A binder at this site on the UPF0102 protein NSCAC_1430, from Candidatus Nitrosacidococcus tergens, faced two kinds of chemistry. A helix presented nonpolar and aromatic side chains beside an aspartate, while a neighbouring strand offered backbone hydrogen-bonding groups among basic and hydrophobic residues. The binder was a nanobody, numbered here sequentially along its chain rather than by an antibody convention. All structures and outcomes were model predictions, plausible but untested by experiment.

Target sequence: MNKNMNKGIQAEQLACDYLLAYGLSLIQRNYRCPYGEIDLIMEDRDSLIFIEVRYRTHNSFGSALESITTIKQHKIITTAQHYLHKMERIDKPCRFDAIGITPKQGGNSRIIWLVNAFQLN

Starting nanobody: QVQLQESGGGLVQAGGSLRLSCAASGSIFSSLLFGWYRQAPGKQRELVAHSRVDGSPLYADSVKGRFTISRDNAKNTVYLQMNSLKPEDTAVYYCNAFSPIQPPGTDIYWGQGTQVTVSS

This is the structural model for those sequences.
Amino acid sequence: MNKNMNKGIQAEQLACDYLLAYGLSLIQRNYRCPYGEIDLIMEDRDSLIFIEVRYRTHNSFGSALESITTIKQHKIITTAQHYLHKMERIDKPCRFDAIGITPKQGGNSRIIWLVNAFQLN
Amino acid sequence: QVQLQESGGGLVQAGGSLRLSCAASGSIFSSLLFGWYRQAPGKQRELVAHSRVDGSPLYADSVKGRFTISRDNAKNTVYLQMNSLKPEDTAVYYCNAFSPIQPPGTDIYWGQGTQVTVSS
Repeated sequence: MNKNMNKGIQAEQLACDYLLAYGLSLIQRNYRCPYGEIDLIMEDRDSLIFIEVRYRTHNSFGSALESITTIKQHKIITTAQHYLHKMERIDKPCRFDAIGITPKQGGNSRIIWLVNAFQLN
Repeated sequence: QVQLQESGGGLVQAGGSLRLSCAASGSIFSSLLFGWYRQAPGKQRELVAHSRVDGSPLYADSVKGRFTISRDNAKNTVYLQMNSLKPEDTAVYYCNAFSPIQPPGTDIYWGQGTQVTVSS
């Protein structure tokens, strides 16, 4: 069993639960197309929110969010555009957020939510 | 900073009821959102119920209509009322807390868990 893959699945579920408790609504998880994958697609009233979830096993040296490369950002943006076109929601406001999860001692975690982590430009 | 202690678990017959309690220590109780997770042997931990920022509850589909989350701010305690229990509800139940109000980050706290066993 791949321990890193299990941690990523657990981190994605925790991020989803956190955002649901915050008040967002879940639309879809793990949306895939030929151009890439989006971890979570959620909604806040009138806006669609495309969310990348990152898990780090190390301390805070280098934020969990620093690992979202320009190549990864482009893949997420292209996948989101595919989603918007396929679902006929091209004119709906949207944004791209990131969630970083870092384990702490005692089984606890730290979660960082970066609103507008990157943009469509 | 915040410590969570669950109690009220035990053995109960199917169809019965239990109330779980989660006592929170620390001065920031009123700023936290609380919830309950469970983990059955060999399964991933799953959300059971959680409070939301707007005050409404969030429930897993498998427990809707049977479980109720509530809180008593005067006692710094959160409850999970579990009715119409089924053998499938057998799990370790964990209290969970976090503050969604303090960007850029918040800690997510877990209790140690309390065992609930539902016998047929």

Initially, the nanobody's CDR1, CDR2, Phe98 and framework covered the target helix from Asp17 to Tyr22. Its CDR3 ran along the target strand, forming backbone hydrogen bonds with Ser109, Ile111 and Trp113. Each variant was made from the baseline, the best design up to that point.

## Variant 1

S51E+L58I made no appreciable difference to predicted complex formation. In CDR2, Glu51 only grazed target Ala21, as serine had, and Ile58 took over leucine's contact with target Leu20. CDR3 gained contacts with target Tyr22, Trp113 and Val115 without evident benefit, and the starting design remained the baseline.

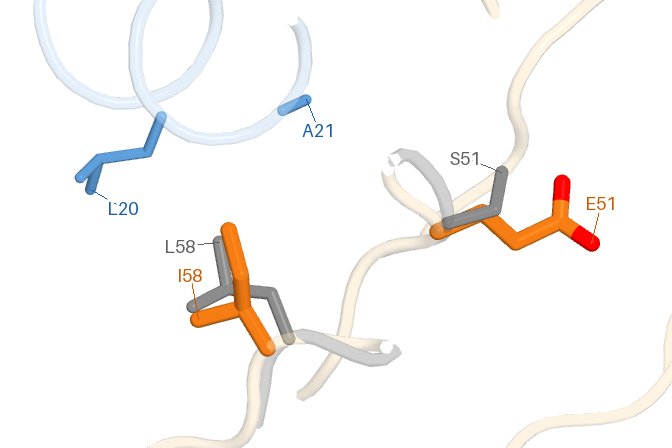
S51E+L58I near target Leu20 and Ala21, with old side chains in gray, new ones in orange and target residues in blue. Dashes in these pictures mark polar contacts in a single prediction; the text counts only contacts that most of the models share.

## Variant 2

V53I+F98Y raised predicted binding above the baseline. Ile53 in CDR2 preserved valine's backbone hydrogen bond to target Ala21 and its contact with Tyr22. Tyr98 in CDR3 covered target Tyr18 and Ala21, like phenylalanine, but also reached Tyr22. Binder Leu33 and Ile101 joined it there, and binder Thr106 gained a hydrogen bond to Tyr18. Fuller coverage of the two target tyrosines may have explained the gain, although neither mutation could be credited alone. Both were carried forward.

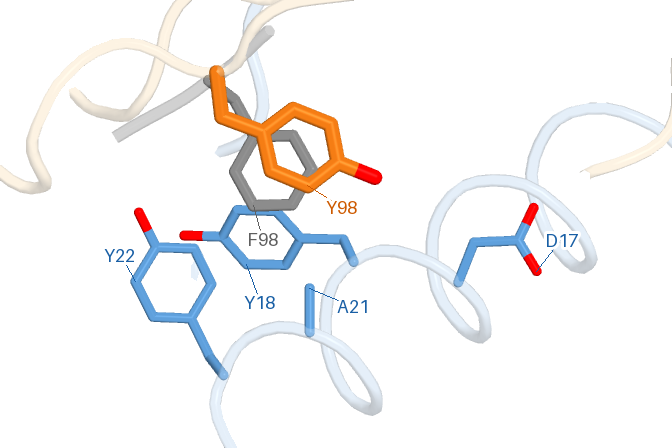
F98Y beside target Asp17, Tyr18, Ala21 and Tyr22.

## Variant 3

The S51Y+T106V form was predicted to perform on a par with the baseline and was not retained. Tyr51 remained peripheral to target Ala21, and binder Tyr98 lost its contact with that residue. In CDR3, Val106 lacked threonine's hydroxyl and so its hydrogen bond to target Tyr18, but it still lay against the ring and kept the backbone bond to Ile111. The hydroxyl thus appeared dispensable.

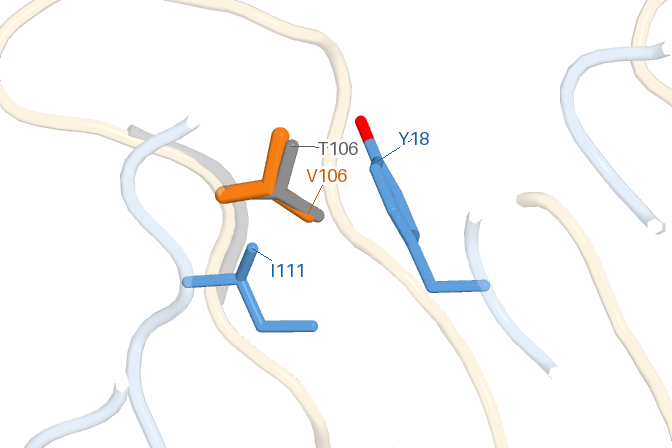
T106V with target Tyr18 and Ile111.

## Variant 4

With I108M+Y109L in CDR3, the nanobody likely ranked below the baseline as a binder. Ile108 had nestled against target Leu14, Ser109 and Ile111. Met108 kept the Ile111 contact and the backbone bond to Ser109, but reached toward Tyr18 instead of Leu14. Leu109 touched target Asn108 more fully than tyrosine had. On the helix, binder His50 gained a contact with Ala21, while Leu33, Tyr98 and Thr106 each lost an interaction. The longer, flexible methionine may have fitted poorly between helix and strand, and the pair was discarded.

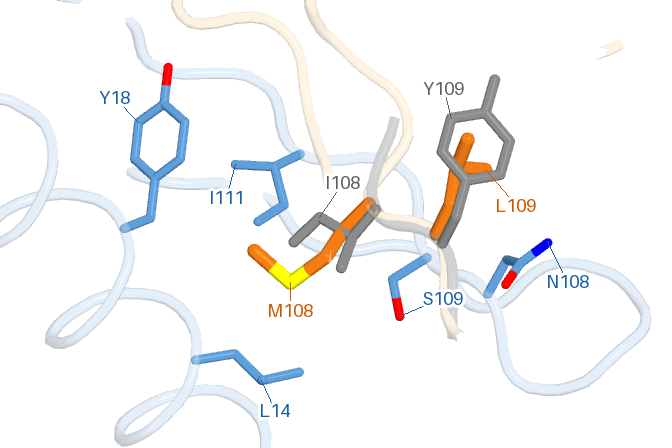
I108M+Y109L among target Leu14, Tyr18, Asn108, Ser109 and Ile111.

## Variant 5

With S99Y+I108H, predicted affinity fell sharply, and the baseline stood. No reliable bound arrangement emerged, so new contacts could not be assigned. Binder Ser99 had only skirted target Tyr22, whereas Ile108 had occupied the largely nonpolar patch at Leu14 and Ile111. A polar imidazole could have been ill suited to that patch, or the bulky Tyr99 could have disturbed CDR3.

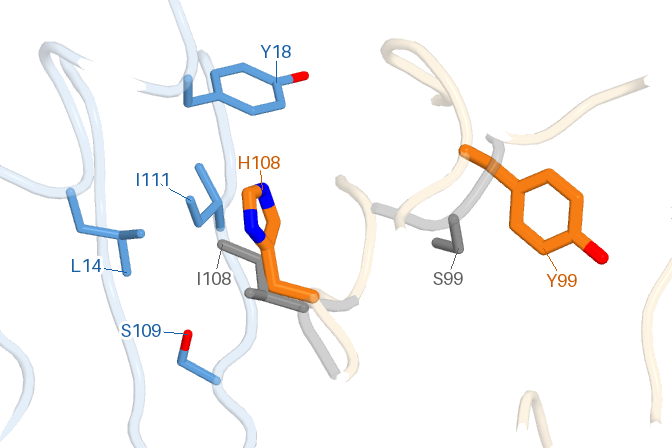
S99Y+I108H with target Leu14, Tyr18, Ser109 and Ile111.

## Variant 6

I28N+I108V brought a gain in predicted complex formation and became the baseline. Position 28 in CDR1 made no persistent target contact with either side chain. Val108 reproduced isoleucine's contacts with target Leu14, Ser109 and Ile111, including the backbone bond. Valine retained the nonpolar, β-branched character that suits a strand, but the unchanged contacts did not explain the improvement.

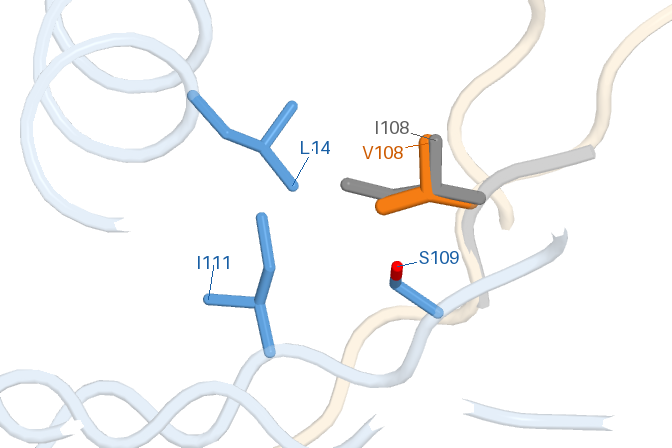
I108V against target Leu14, Ser109 and Ile111.

## Variant 7

P103I+T106K+V108S sent predicted binding far below the baseline and was rejected. The complex could not be modelled with confidence. All three CDR3 residues had engaged the target: Pro103 at Tyr22 and Trp113, Thr106 at Tyr18 and Ile111, and Val108 at Leu14, Ser109 and Ile111. Serine removed nonpolar surface, lysine added positive charge near a basic strand, and losing proline may have altered the loop. Any of these could have contributed.

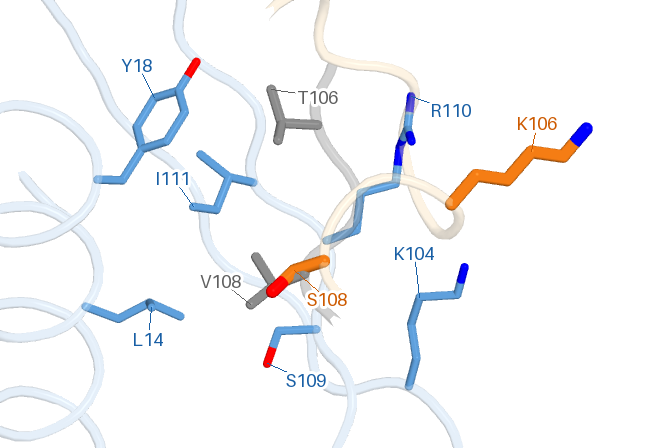
T106K+V108S, laid onto the earlier design's pose, with target Leu14, Tyr18, Lys104, Ser109, Arg110 and Ile111.

## Variant 8

The Q102G+P104G+G105I form was predicted to perform better than the baseline. In CDR3, Gly102 gave up glutamine's marginal contacts with target Tyr18 and Tyr22, while Gly104 maintained the backbone bond to Trp113. Ile105 packed against target Arg110, which glycine had scarcely reached, and binder Tyr98 re-established contact with Tyr22. The new glycines may have let the loop settle along the strand, though their effect was not separable from that of Ile105. All three mutations were carried forward.

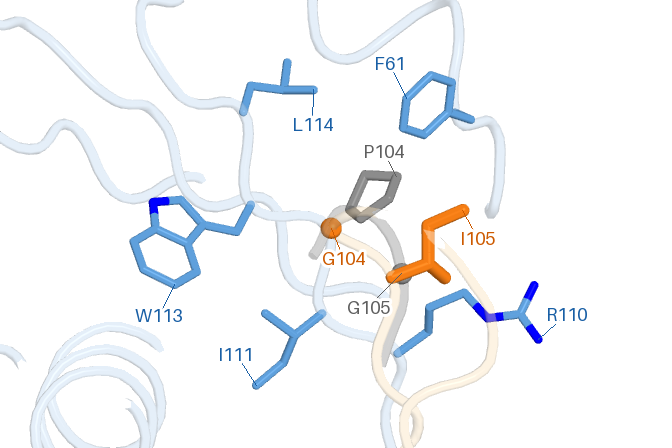
P104G+G105I near target Phe61, Arg110, Ile111, Trp113 and Leu114.

## Variant 9

With S51T+L58F, the nanobody likely ranked alongside the baseline, which was kept. Thr51 stayed at the fringe of target Ala21. Phe58 lost leucine's contact with target Leu20, suggesting that this CDR2 contact contributed little.

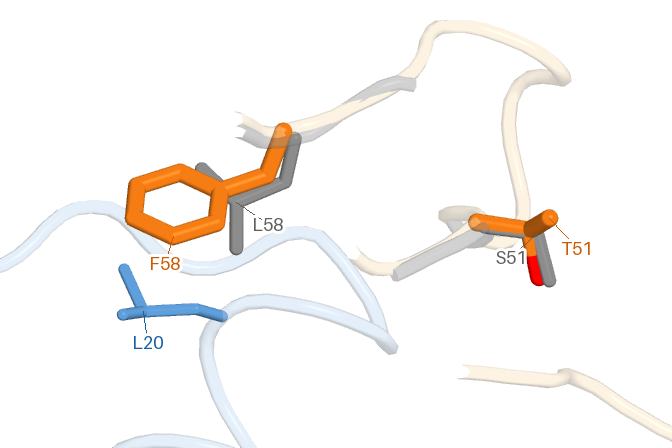
S51T+L58F near target Leu20.

## Variant 10

With Y98W+I105T, predicted affinity stayed about where it was, as did the baseline. Trp98 covered target Tyr18 and Ala21 but not Tyr22, and minor contacts shifted elsewhere. Thr105 lay against target Arg110 as isoleucine had. A larger ring at 98 and a smaller, more polar residue at 105 thus appeared tolerable together.

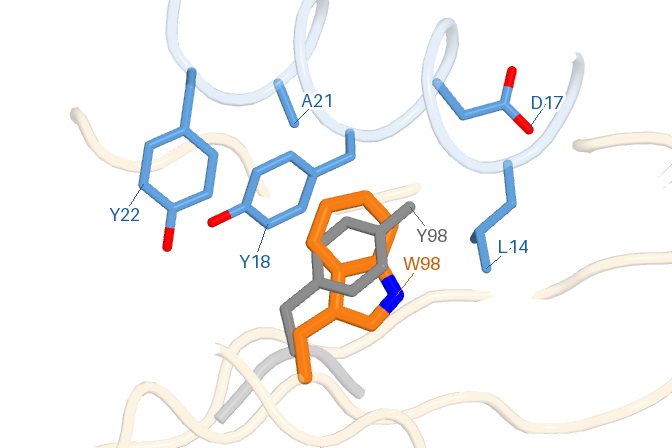
Y98W beside target Leu14, Asp17, Tyr18, Ala21 and Tyr22.

## Variant 11

L33F+S51N had no clear consequence for predicted complex formation and was not adopted. In CDR1, Leu33 had touched target Ala21 and Tyr22, whereas Phe33 touched only Tyr22, which binder Tyr98 no longer reached. One aromatic contact may have substituted for the other. Asn51 remained marginal to target Ala21.

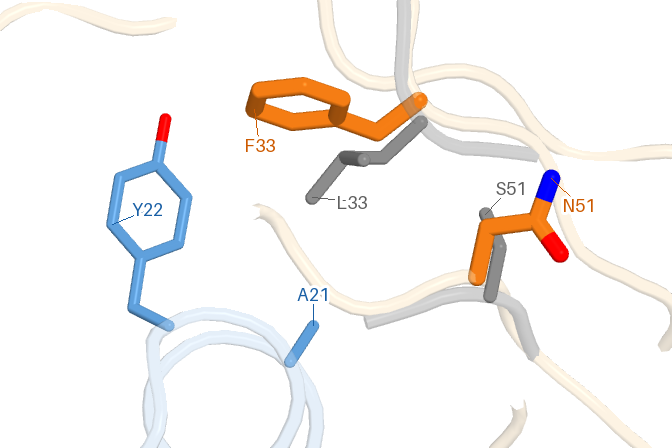
L33F+S51N with target Ala21 and Tyr22.

## Variant 12

P57T+L58I left predicted binding essentially flat, and the baseline was unchanged. Position 57 in CDR2 had no lasting target contact before or after, and Ile58 preserved the nonpolar contact with target Leu20. Binder Arg52 gained a hydrogen bond to the Leu20 backbone, while binder Leu33 lost contact with Ala21.

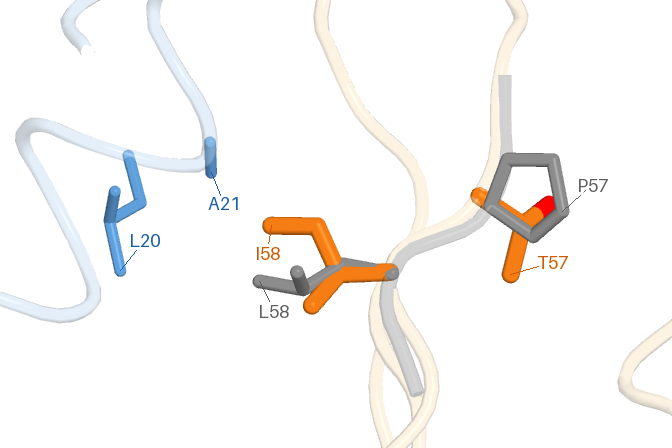
P57T+L58I near target Leu20 and Ala21.

## Variant 13

The L58G+D107Y form was expected to perform about as well as the baseline and was set aside. Gly58 gave up target Leu20, which binder His50 now touched amid other shifts along the helix. In CDR3, Asp107 had contacted target Lys104 and formed a salt bridge with Arg110, whereas Tyr107 simply lay against Arg110. The salt bridge appeared replaceable, perhaps because an aromatic ring can also associate favorably with arginine.

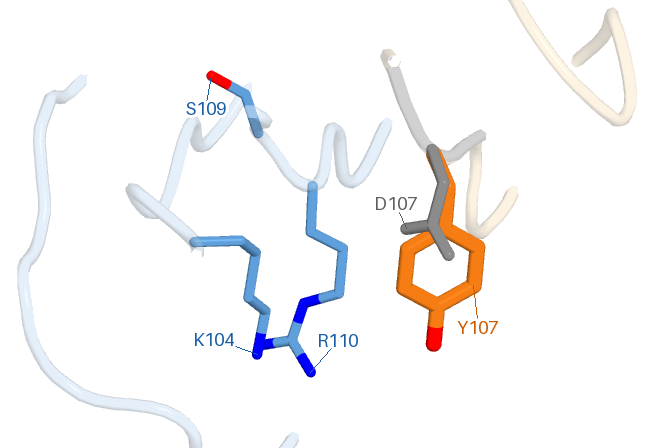
D107Y with target Lys104, Ser109 and Arg110.

## Variant 14

With Y98F+T106D+V108T, the nanobody likely ranked far below the baseline as a binder, and the mutations were dropped. Phe98 and binder Leu33 both lacked contact with target Tyr22, although binder Pro103 gained contacts with Trp113 and Val115. Asp106 retained threonine's interactions with target Tyr18 and Ile111. Thr108 still touched Ile111 and exchanged packing against Ser109 for an extra hydrogen bond to its backbone. These modest changes did not account for so large a loss. One possible cause was the cost of burying a carboxylate and a hydroxyl beside nonpolar target residues.

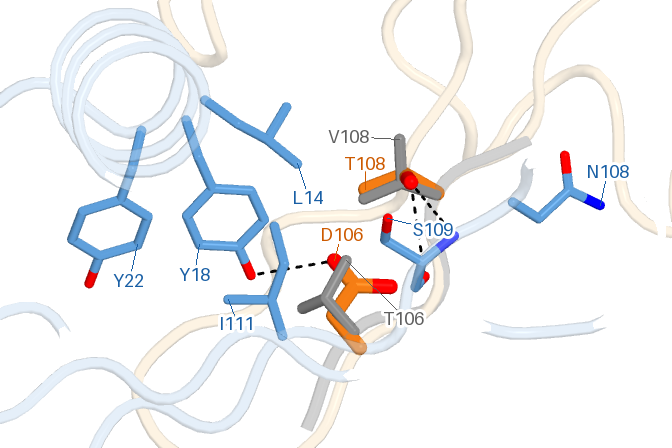
T106D+V108T among target Leu14, Tyr18, Tyr22, Asn108, Ser109 and Ile111.

## Variant 15

With R52H+D107E, predicted affinity remained near that of the baseline, which was retained. His52 in CDR2 kept arginine's contact with target Ala21 and traded packing against Leu20 for a hydrogen bond to its backbone. The longer Glu107 formed salt bridges with both target Lys104 and Arg110, but the added charge pairing brought no evident advantage.

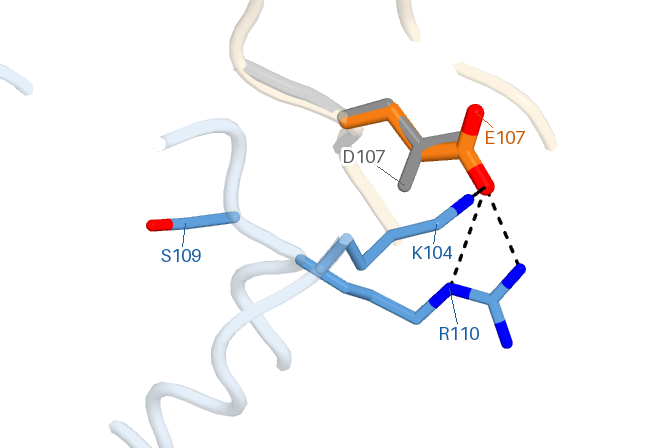
D107E beside target Lys104, Ser109 and Arg110.

## Variant 16

I105R+Y109R made little difference to predicted complex formation and was not carried forward. Arg105 replaced a nonpolar contact with a like charge close to target Arg110. Arg109 rested against target Asn108, which tyrosine had only brushed, while binder Ile101 and Val108 gained contacts with Arg110 and Leu14, respectively. Those additions, or screening by solvent, may have offset the repulsion.

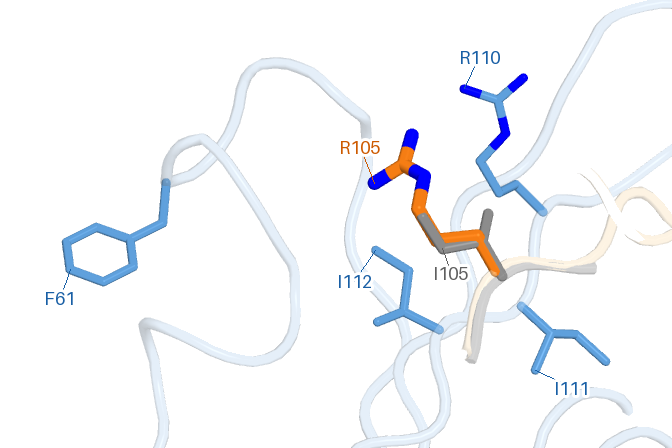
I105R near target Phe61, Arg110, Ile111 and Ile112.

## Variant 17

I53Y+G104I left predicted binding level with the baseline and was not adopted. Tyr53 extended from target Tyr22 to Gly23, Ile104 added a contact with target Ile112, and binder Leu33 lost Ala21. Both mutated positions kept their backbone bonds, to Ala21 and Trp113 respectively, which may have mattered more than side-chain size.

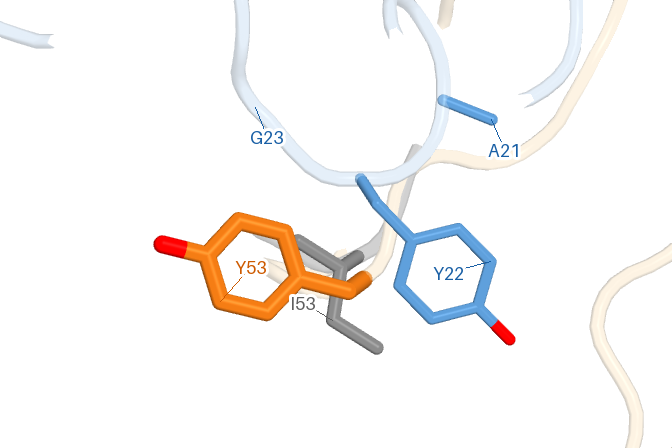
I53Y with target Ala21, Tyr22 and Gly23.

## Final design and site preferences

Variant 8 was the best design overall, carrying I28N+V53I+F98Y+Q102G+P104G+G105I+I108V. It was predicted to bind far better than the starting nanobody, with a confidently modelled interface.

Final nanobody: QVQLQESGGGLVQAGGSLRLSCAASGSNFSSLLFGWYRQAPGKQRELVAHSRIDGSPLYADSVKGRFTISRDNAKNTVYLQMNSLKPEDTAVYYCNAYSPIGPGITDVYWGQGTQVTVSS

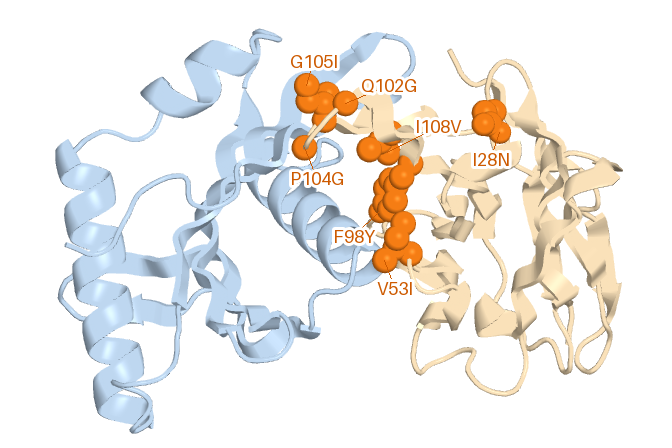
The final complex, with the target in pale blue, the binder in pale orange and side chains that differ from the start as orange spheres.

On the helix, the predictions favored an aromatic residue at binder position 98 over target Tyr18 and Ala21, with hydrophobic residues at 33 and 53 around Tyr22. The backbone bond from position 53 to Ala21 persisted across substitutions, and framework Tyr37 and Leu47, which met target Asp17, were never varied.

On the strand, the predictions favored a CDR3 whose backbone at 104, 106 and 108 paired with target Trp113, Ile111 and Ser109. Position 108 was best served by a compact, nonpolar, β-branched side chain, valine or isoleucine, and position 106 by threonine or valine. Positions 51, 58, 105 and 107 accepted varied chemistry, and neither extra bulk nor an extra salt bridge there improved predicted binding. The substitutions to avoid were polar or longer side chains at 108 and charged ones at 106. Every variant with a predicted loss carried at least one of these, although always alongside other mutations.